# Fitting a helical minibinder to a bacterial hemerythrin-like protein

The surface covered by the binder was mostly helical, with a patch of methionines, a spread of acidic side chains and, at one edge, a short loop and the end of the chain. It belonged to a bacterial hemerythrin-like domain-containing protein, and the 88-residue binder lay against it with two helices.

Target sequence: MLIQQQDVQQVANAMMNMLHEDEMEVINNFYDAVKAKDVDKVDELFPEFLAEIETHFKTEEDMMEQSAYSDMQMHKSDHDLIRKKLEKFHKRWEVLKGPKELQGFLEKDFKKWYTQHITKWDAQTAPNIG

Starting binder sequence: NEEKKRLLRKIKRVRRVFAAMIMKALRRYIRQVRRARRNFPRLSRKEKSKSRKQLKSLKKSARSMVKIYMRMAADRIKKYQRRLKKLQ

A model of the two together, with the target as the first chain:
Amino acid sequence: MLIQQQDVQQVANAMMNMLHEDEMEVINNFYDAVKAKDVDKVDELFPEFLAEIETHFKTEEDMMEQSAYSDMQMHKSDHDLIRKKLEKFHKRWEVLKGPKELQGFLEKDFKKWYTQHITKWDAQTAPNIG
Amino acid sequence: NEEKKRLLRKIKRVRRVFAAMIMKALRRYIRQVRRARRNFPRLSRKEKSKSRKQLKSLKKSARSMVKIYMRMAADRIKKYQRRLKKLQ
């Protein structure tokens, strides 16, 4: 399991907490396939992993825009940072099918970004949108 | 079975949470309208015009937020309902 429930702060927005719970399930299933080096399962789960993260980001961006949230651009910038990394590793996976480098990215970069993003940006944003 | 019960609980939670978020958005809008109406008689002609434009914008924003919540709830329920069908 890459992300444990205790790693993720509950925020002051029930909808965001629901999205984070569903998203953590998808992330952990994807990570388990990567760690097991199950190339076929990673191919199957990669689109679901990317789609769930994009749903999270788009939902928050839409809500921030409708709320005219003052820090929307900086919050979105952090989304765009990881979008770029995810695109890079997805392209590399399609060419190389290398579970080892993908596992390294998830363990050493994505987990840290995810938990810090929720603690810093989502927690700050949650009471000011909706 | 436990997975079926879990999915049904998720659907119930979606309905409850999004209903609360919609009500919160509507109550916020009502408070903003009431505040603006209380102040309106004291405003100059130019300030009254600006206030009317602002109220239109607030209504539009509230309507858009409710639409977003309705769409999000429907999409999540569909996702869970598709999973329920696969268990049958």

Nothing here was measured: the structures were predicted, and each effect came from comparing the computed interfaces. Every mutant was made from the best design so far and judged against it.

## 1. R to W at position 13

R13, in the binder's first helix, lay against the target's M18 and formed a salt bridge with its E21. Tryptophan was predicted to be deleterious. The ring kept the contact with M18 but could not pair with E21, which probably explained the loss.

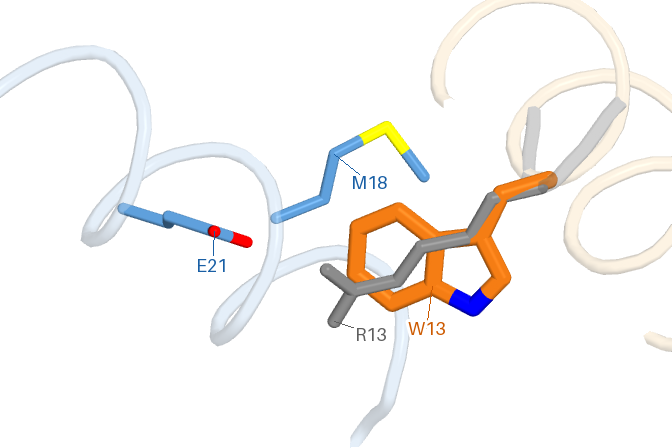
R to W at binder position 13 beside target M18 and E21, with the old side chain gray, the new one orange and the target's residues blue. Each close-up shows one of several predicted models, with close polar atoms joined by dashes; a bond that most other predictions lack is treated as absent in the text.

## 2. K to I at position 79

K79, in the second helix, paired with the target's E52. The edit was predicted to be neutral and was not kept. Isoleucine made no lasting contact, so this bridge seemed dispensable, perhaps because the binder's R76 also reached E52.

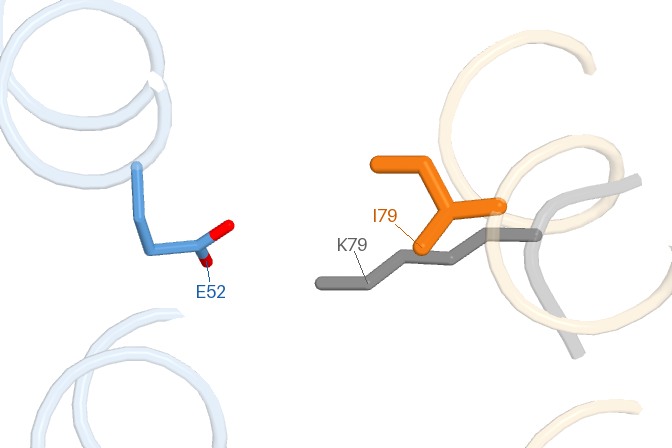
K to I at binder position 79, with target E52.

## 3. K to R at position 24

K24, in the first helix, had no consistent contact with the target. The arginine mutant came out ahead in the prediction and became the best design so far.

R24 hydrogen-bonded to the target backbone at A12, A126, P127 and I129, while the binder's M21 settled against target N13 and M15. Both side chains are positive, so the gain probably came from arginine's broad guanidinium group, which can donate hydrogen bonds in several directions and tie the loop to the target's tail.

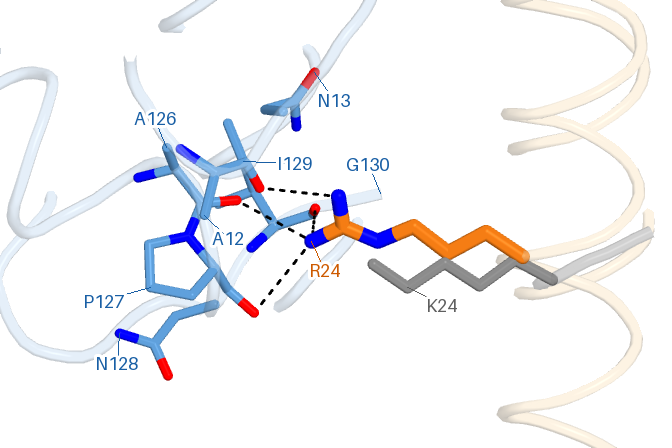
K to R at binder position 24, with target A12, N13 and A126 through G130.

## 4. S to G at position 61

S61, in the second helix, hydrogen-bonded to the backbone of target Q66. Predicted affinity was essentially unchanged, and serine stayed. Glycine only grazed Q66, while the binder's M65 and M72 picked up target M63. Either the hydrogen bond was worth little or the new packing offset its loss.

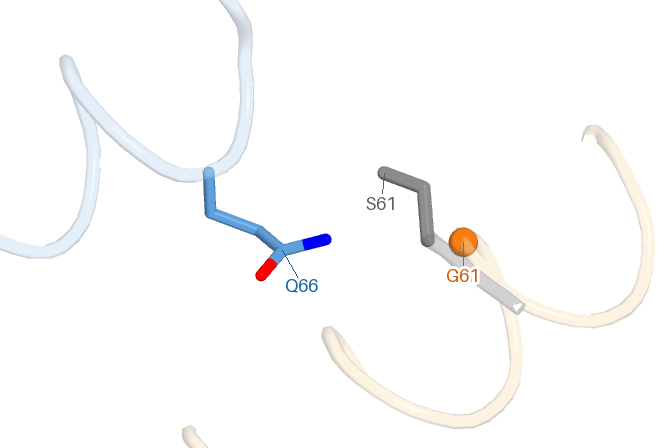
S to G at binder position 61, with target Q66.

## 5. R to K at position 76

R76, in the second helix, bridged the target's D22 and E52. With lysine, the modelled interaction got weaker. K76 held D22 and touched target M18 but let go of E52. The charge was the same, so arginine's reach and wider head were probably needed to engage both acids.

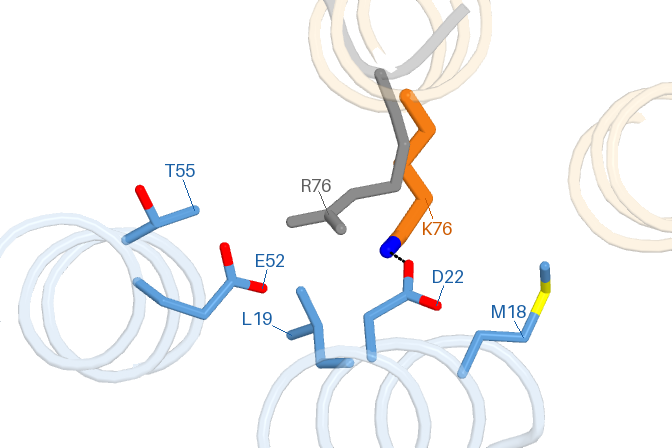
R to K at binder position 76, with target M18, L19, D22, E52 and T55.

## 6. A to S at position 25

A25, in the first helix, only brushed the target's last residue, G130. The mutant came out level in the prediction and was set aside. Serine added a hydrogen bond to the G130 backbone, but such a bond may do little more than replace one to water.

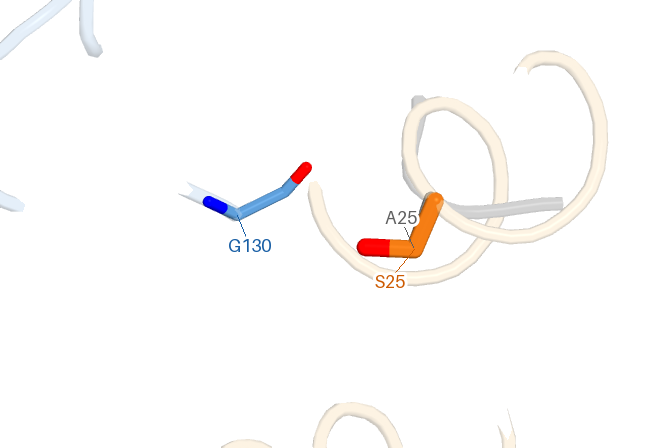
A to S at binder position 25, with target G130.

## 7. R to I at position 24

R24 held the target backbone at A12 and along the tail. Isoleucine was computed to be unfavorable. It made no sustained contact, and the binder's M21 also left target N13 and M15. Like the original lysine, it failed to engage this site, which again pointed to the guanidinium as the useful feature.

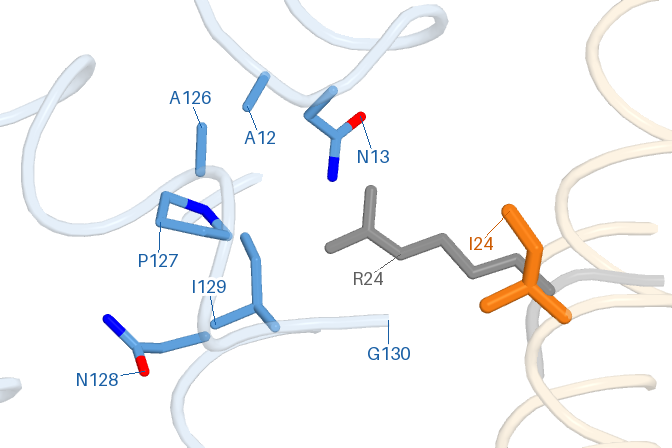
R to I at binder position 24, with target A12, N13 and A126 through G130.

## 8. I to L at position 68

I68, in the second helix, rested on target Q66. Leucine was predicted to be beneficial and was carried forward alongside R24.

L68 kept Q66 and also reached target D62. Leucine branches farther from the backbone than isoleucine, which may have placed its bulk better against this target helix. It is also generally more comfortable in a helix itself.

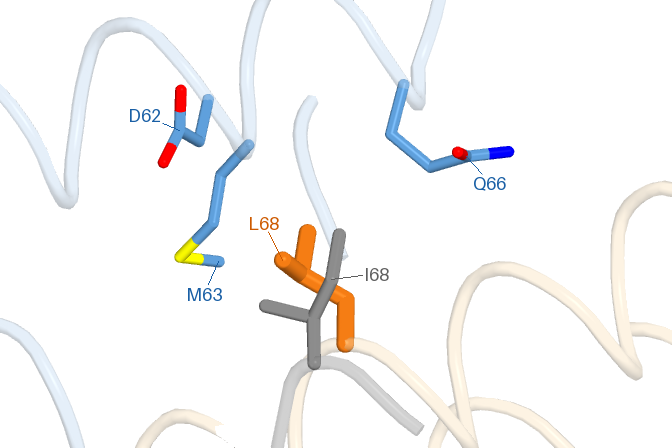
I to L at binder position 68, with target D62, M63 and Q66.

## 9. R to P at position 13

R13 still joined the target's M18 and E21. Predicted affinity was far lower with proline, which retained neither contact. Proline also lacks the amide hydrogen that a helix needs, so strain in the binder's first helix probably compounded the loss of the salt bridge and the packing.

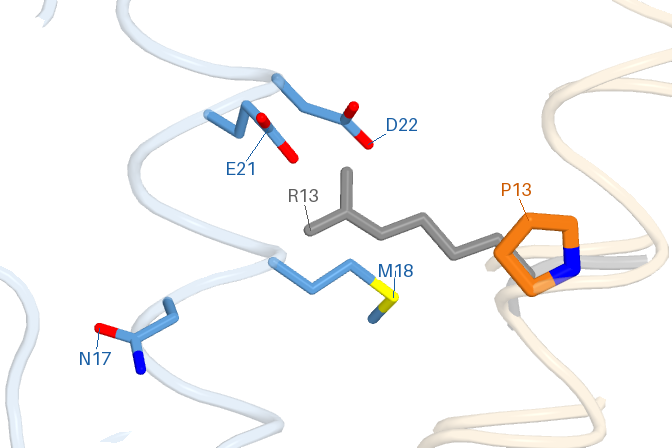
R to P at binder position 13, with target N17, M18, E21 and D22.

## 10. R to E at position 6

R6, near the start of the first helix, formed a salt bridge with target E25. The mutant came out behind in the prediction. E6 placed a negative charge close to E25, presumably turning an attraction into a repulsion.

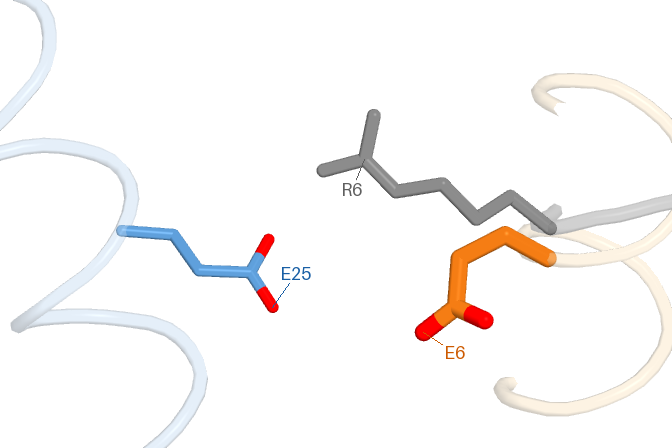
R to E at binder position 6, with target E25.

## 11. M to W at position 21

The binder's M21, in the first helix, lay against target N13 and M15. The edit was computed to be unfavorable.

Tryptophan kept those contacts and added G130, but R24 lost its hydrogen bonds to target A126, P127 and I129. The large ring seemed to crowd its neighbor a helical turn away, trading a valuable polar anchor for extra packing.

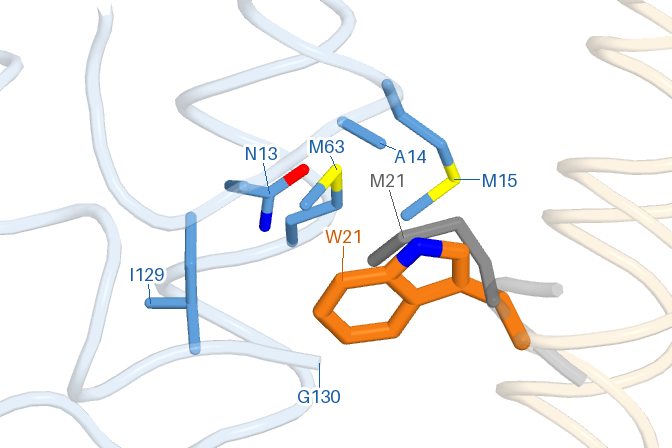
M to W at binder position 21, with target N13, A14, M15, M63, I129 and G130.

## 12. V to M at position 17

V17, in the first helix, nestled among the target's A14, M15 and M18. The modelled interaction got weaker with methionine.

M17 touched the same residues, but the binder's F18 lost target M18, M21 lost N13, and R24 lost its bond to A126. Although the second helix gained contacts, the longer side chain may have nudged the first helix out of a snug fit.

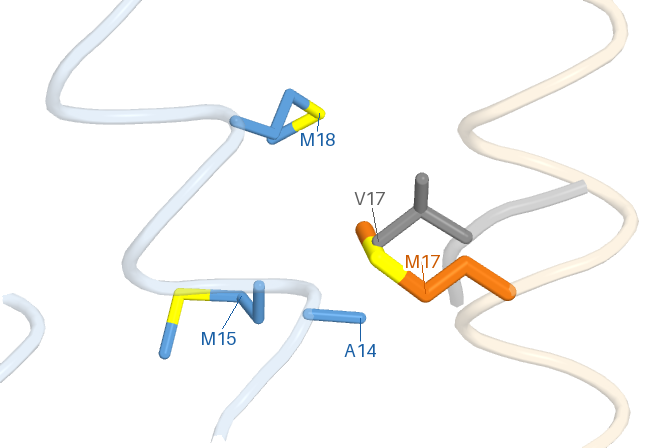
V to M at binder position 17, with target A14, M15 and M18.

## 13. R to G at position 6

R6 was paired with target E25, as before. Glycine was predicted to be deleterious. It made no stable contact, and the binder's K10 gave up target D22, which R13 took over. Since glycine brought no repulsion, the bridge itself probably mattered, although glycine may also have loosened the helix.

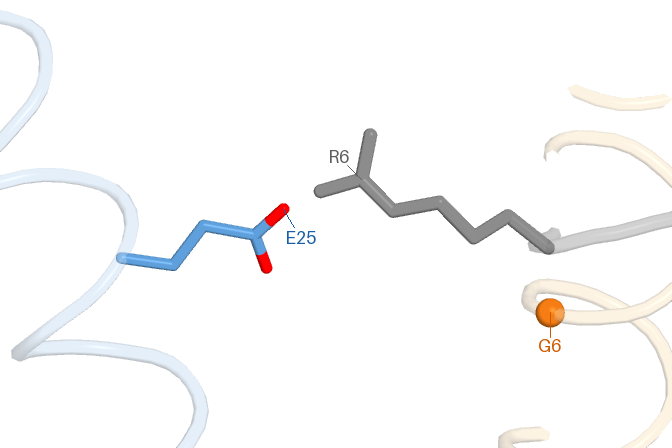
R to G at binder position 6, with target E25.

## 14. K to L at position 10

K10, in the first helix, formed salt bridges with target D22 and E25. Predicted affinity was lower for this mutant. Leucine scarcely reached D22, and a new pairing of the binder's R13 with that acid did not compensate. A nonpolar side chain was apparently a poor match for this charged stretch.

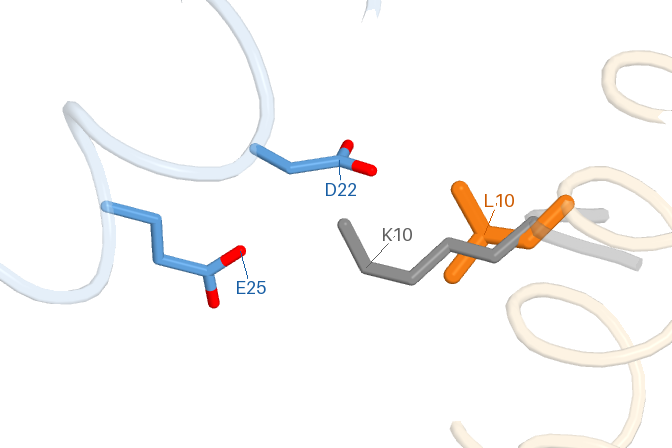
K to L at binder position 10, with target D22 and E25.

## 15. R to L at position 13

R13 combined packing against target M18 with its bridge to E21. Leucine came out behind in the prediction. It preserved only the M18 contact, and farther along the helix R24 released target A126 and P127. Together with tryptophan and proline, this suggested that the position needed a charged tip as well as a nonpolar stem.

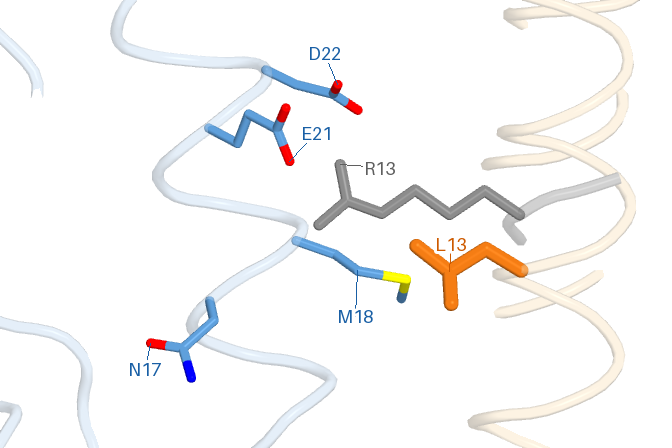
R to L at binder position 13, with target N17, M18, E21 and D22.

## 16. S to L at position 64

S64, in the second helix, made only glancing contact with target Q66. The edit was computed to be neutral and was not adopted. Leucine sat more fully against Q66, but covering a polar side chain at the rim probably buried little useful surface.

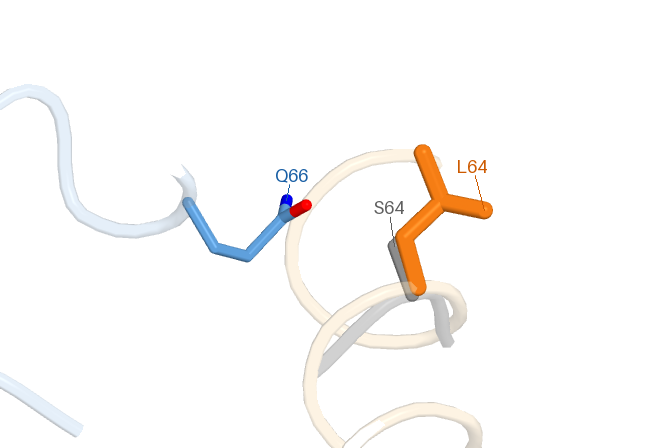
S to L at binder position 64, with target Q66.

## 17. R to K at position 76

This edit was now made in the design carrying L68, where R76 still spanned target D22 and E52. It was computed to be unfavorable. Lysine again kept D22, touched M18 and missed E52, and the binder's L68 slipped off Q66. The repeat supported the idea that arginine's shape mattered here.

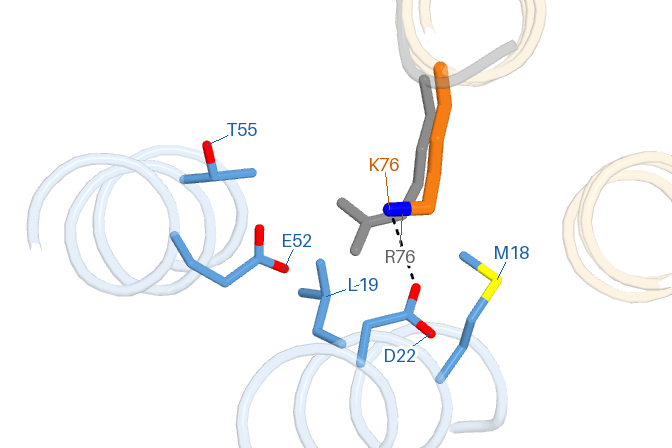
R to K at binder position 76, with target M18, L19, D22, E52 and T55.

## 18. M to V at position 72

M72, in the second helix, leaned on target T59. With valine, the modelled interaction got stronger, and the edit was kept.

V72 lay against target M15 instead. The binder's M21 gained A14, R24 gained contact with G130 while losing its bond to P127, and R28 hydrogen-bonded to the S67 backbone. The binder's F18 left the target's methionines. The smaller side chain may have let the helices reseat, but the contacts did not single out one cause.

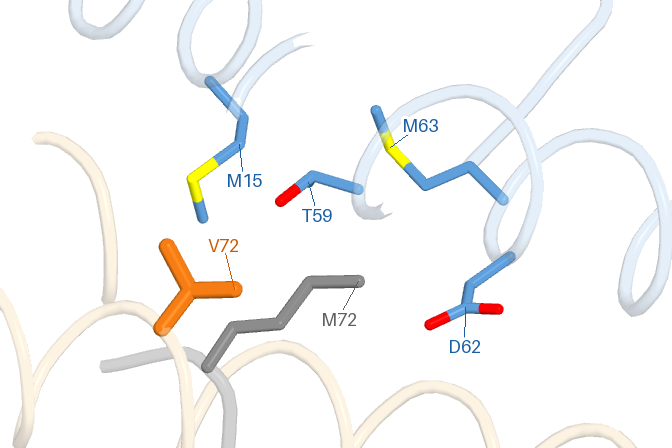
M to V at binder position 72, with target M15, T59, D62 and M63.

## The resulting design

The best design overall carried K to R at position 24, I to L at position 68 and M to V at position 72. It came out far ahead of the start in the prediction, and its interface was modelled with confidence.

Final binder sequence: NEEKKRLLRKIKRVRRVFAAMIMRALRRYIRQVRRARRNFPRLSRKEKSKSRKQLKSLKKSARSMVKLYMRVAADRIKKYQRRLKKLQ

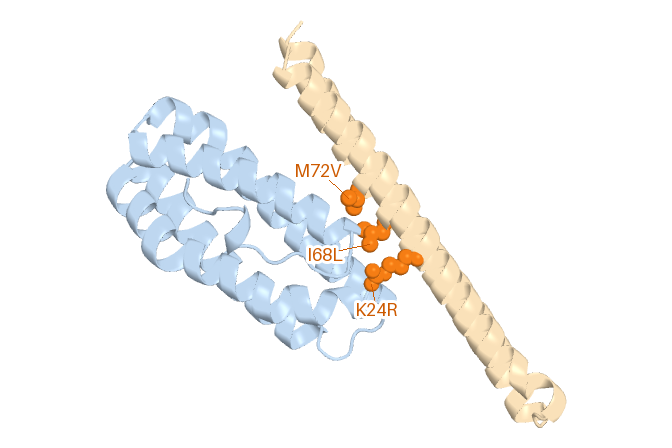
The whole final complex, with the target pale blue, the binder pale orange and the side chains that differ from the start as orange spheres.

## What this target wants from a binder

The predictions favored positive side chains along the target's acidic stretch: binder R6 facing E25, K10 facing D22 and E25, and R13 lying over M18 to reach E21 and D22. Arginine was preferred to lysine at binder position 76, between D22 and E52, and at position 24, where it gripped the backbone of the target's loop and tail.

Between these anchors, they favored nonpolar side chains of modest size: binder V17, M21 and V72 around target M15, and L68 against D62 and M63. The binder's V14, M65 and Y69 completed this packing but were never varied. The edits tried at positions 25, 61, 64 and 79 made little computed difference.

The predictions argued against removing or reversing the charges at binder positions 6, 10 and 13, putting proline in the middle of the first helix, and adding bulk at positions 17 or 21, where it seemed to disturb R24.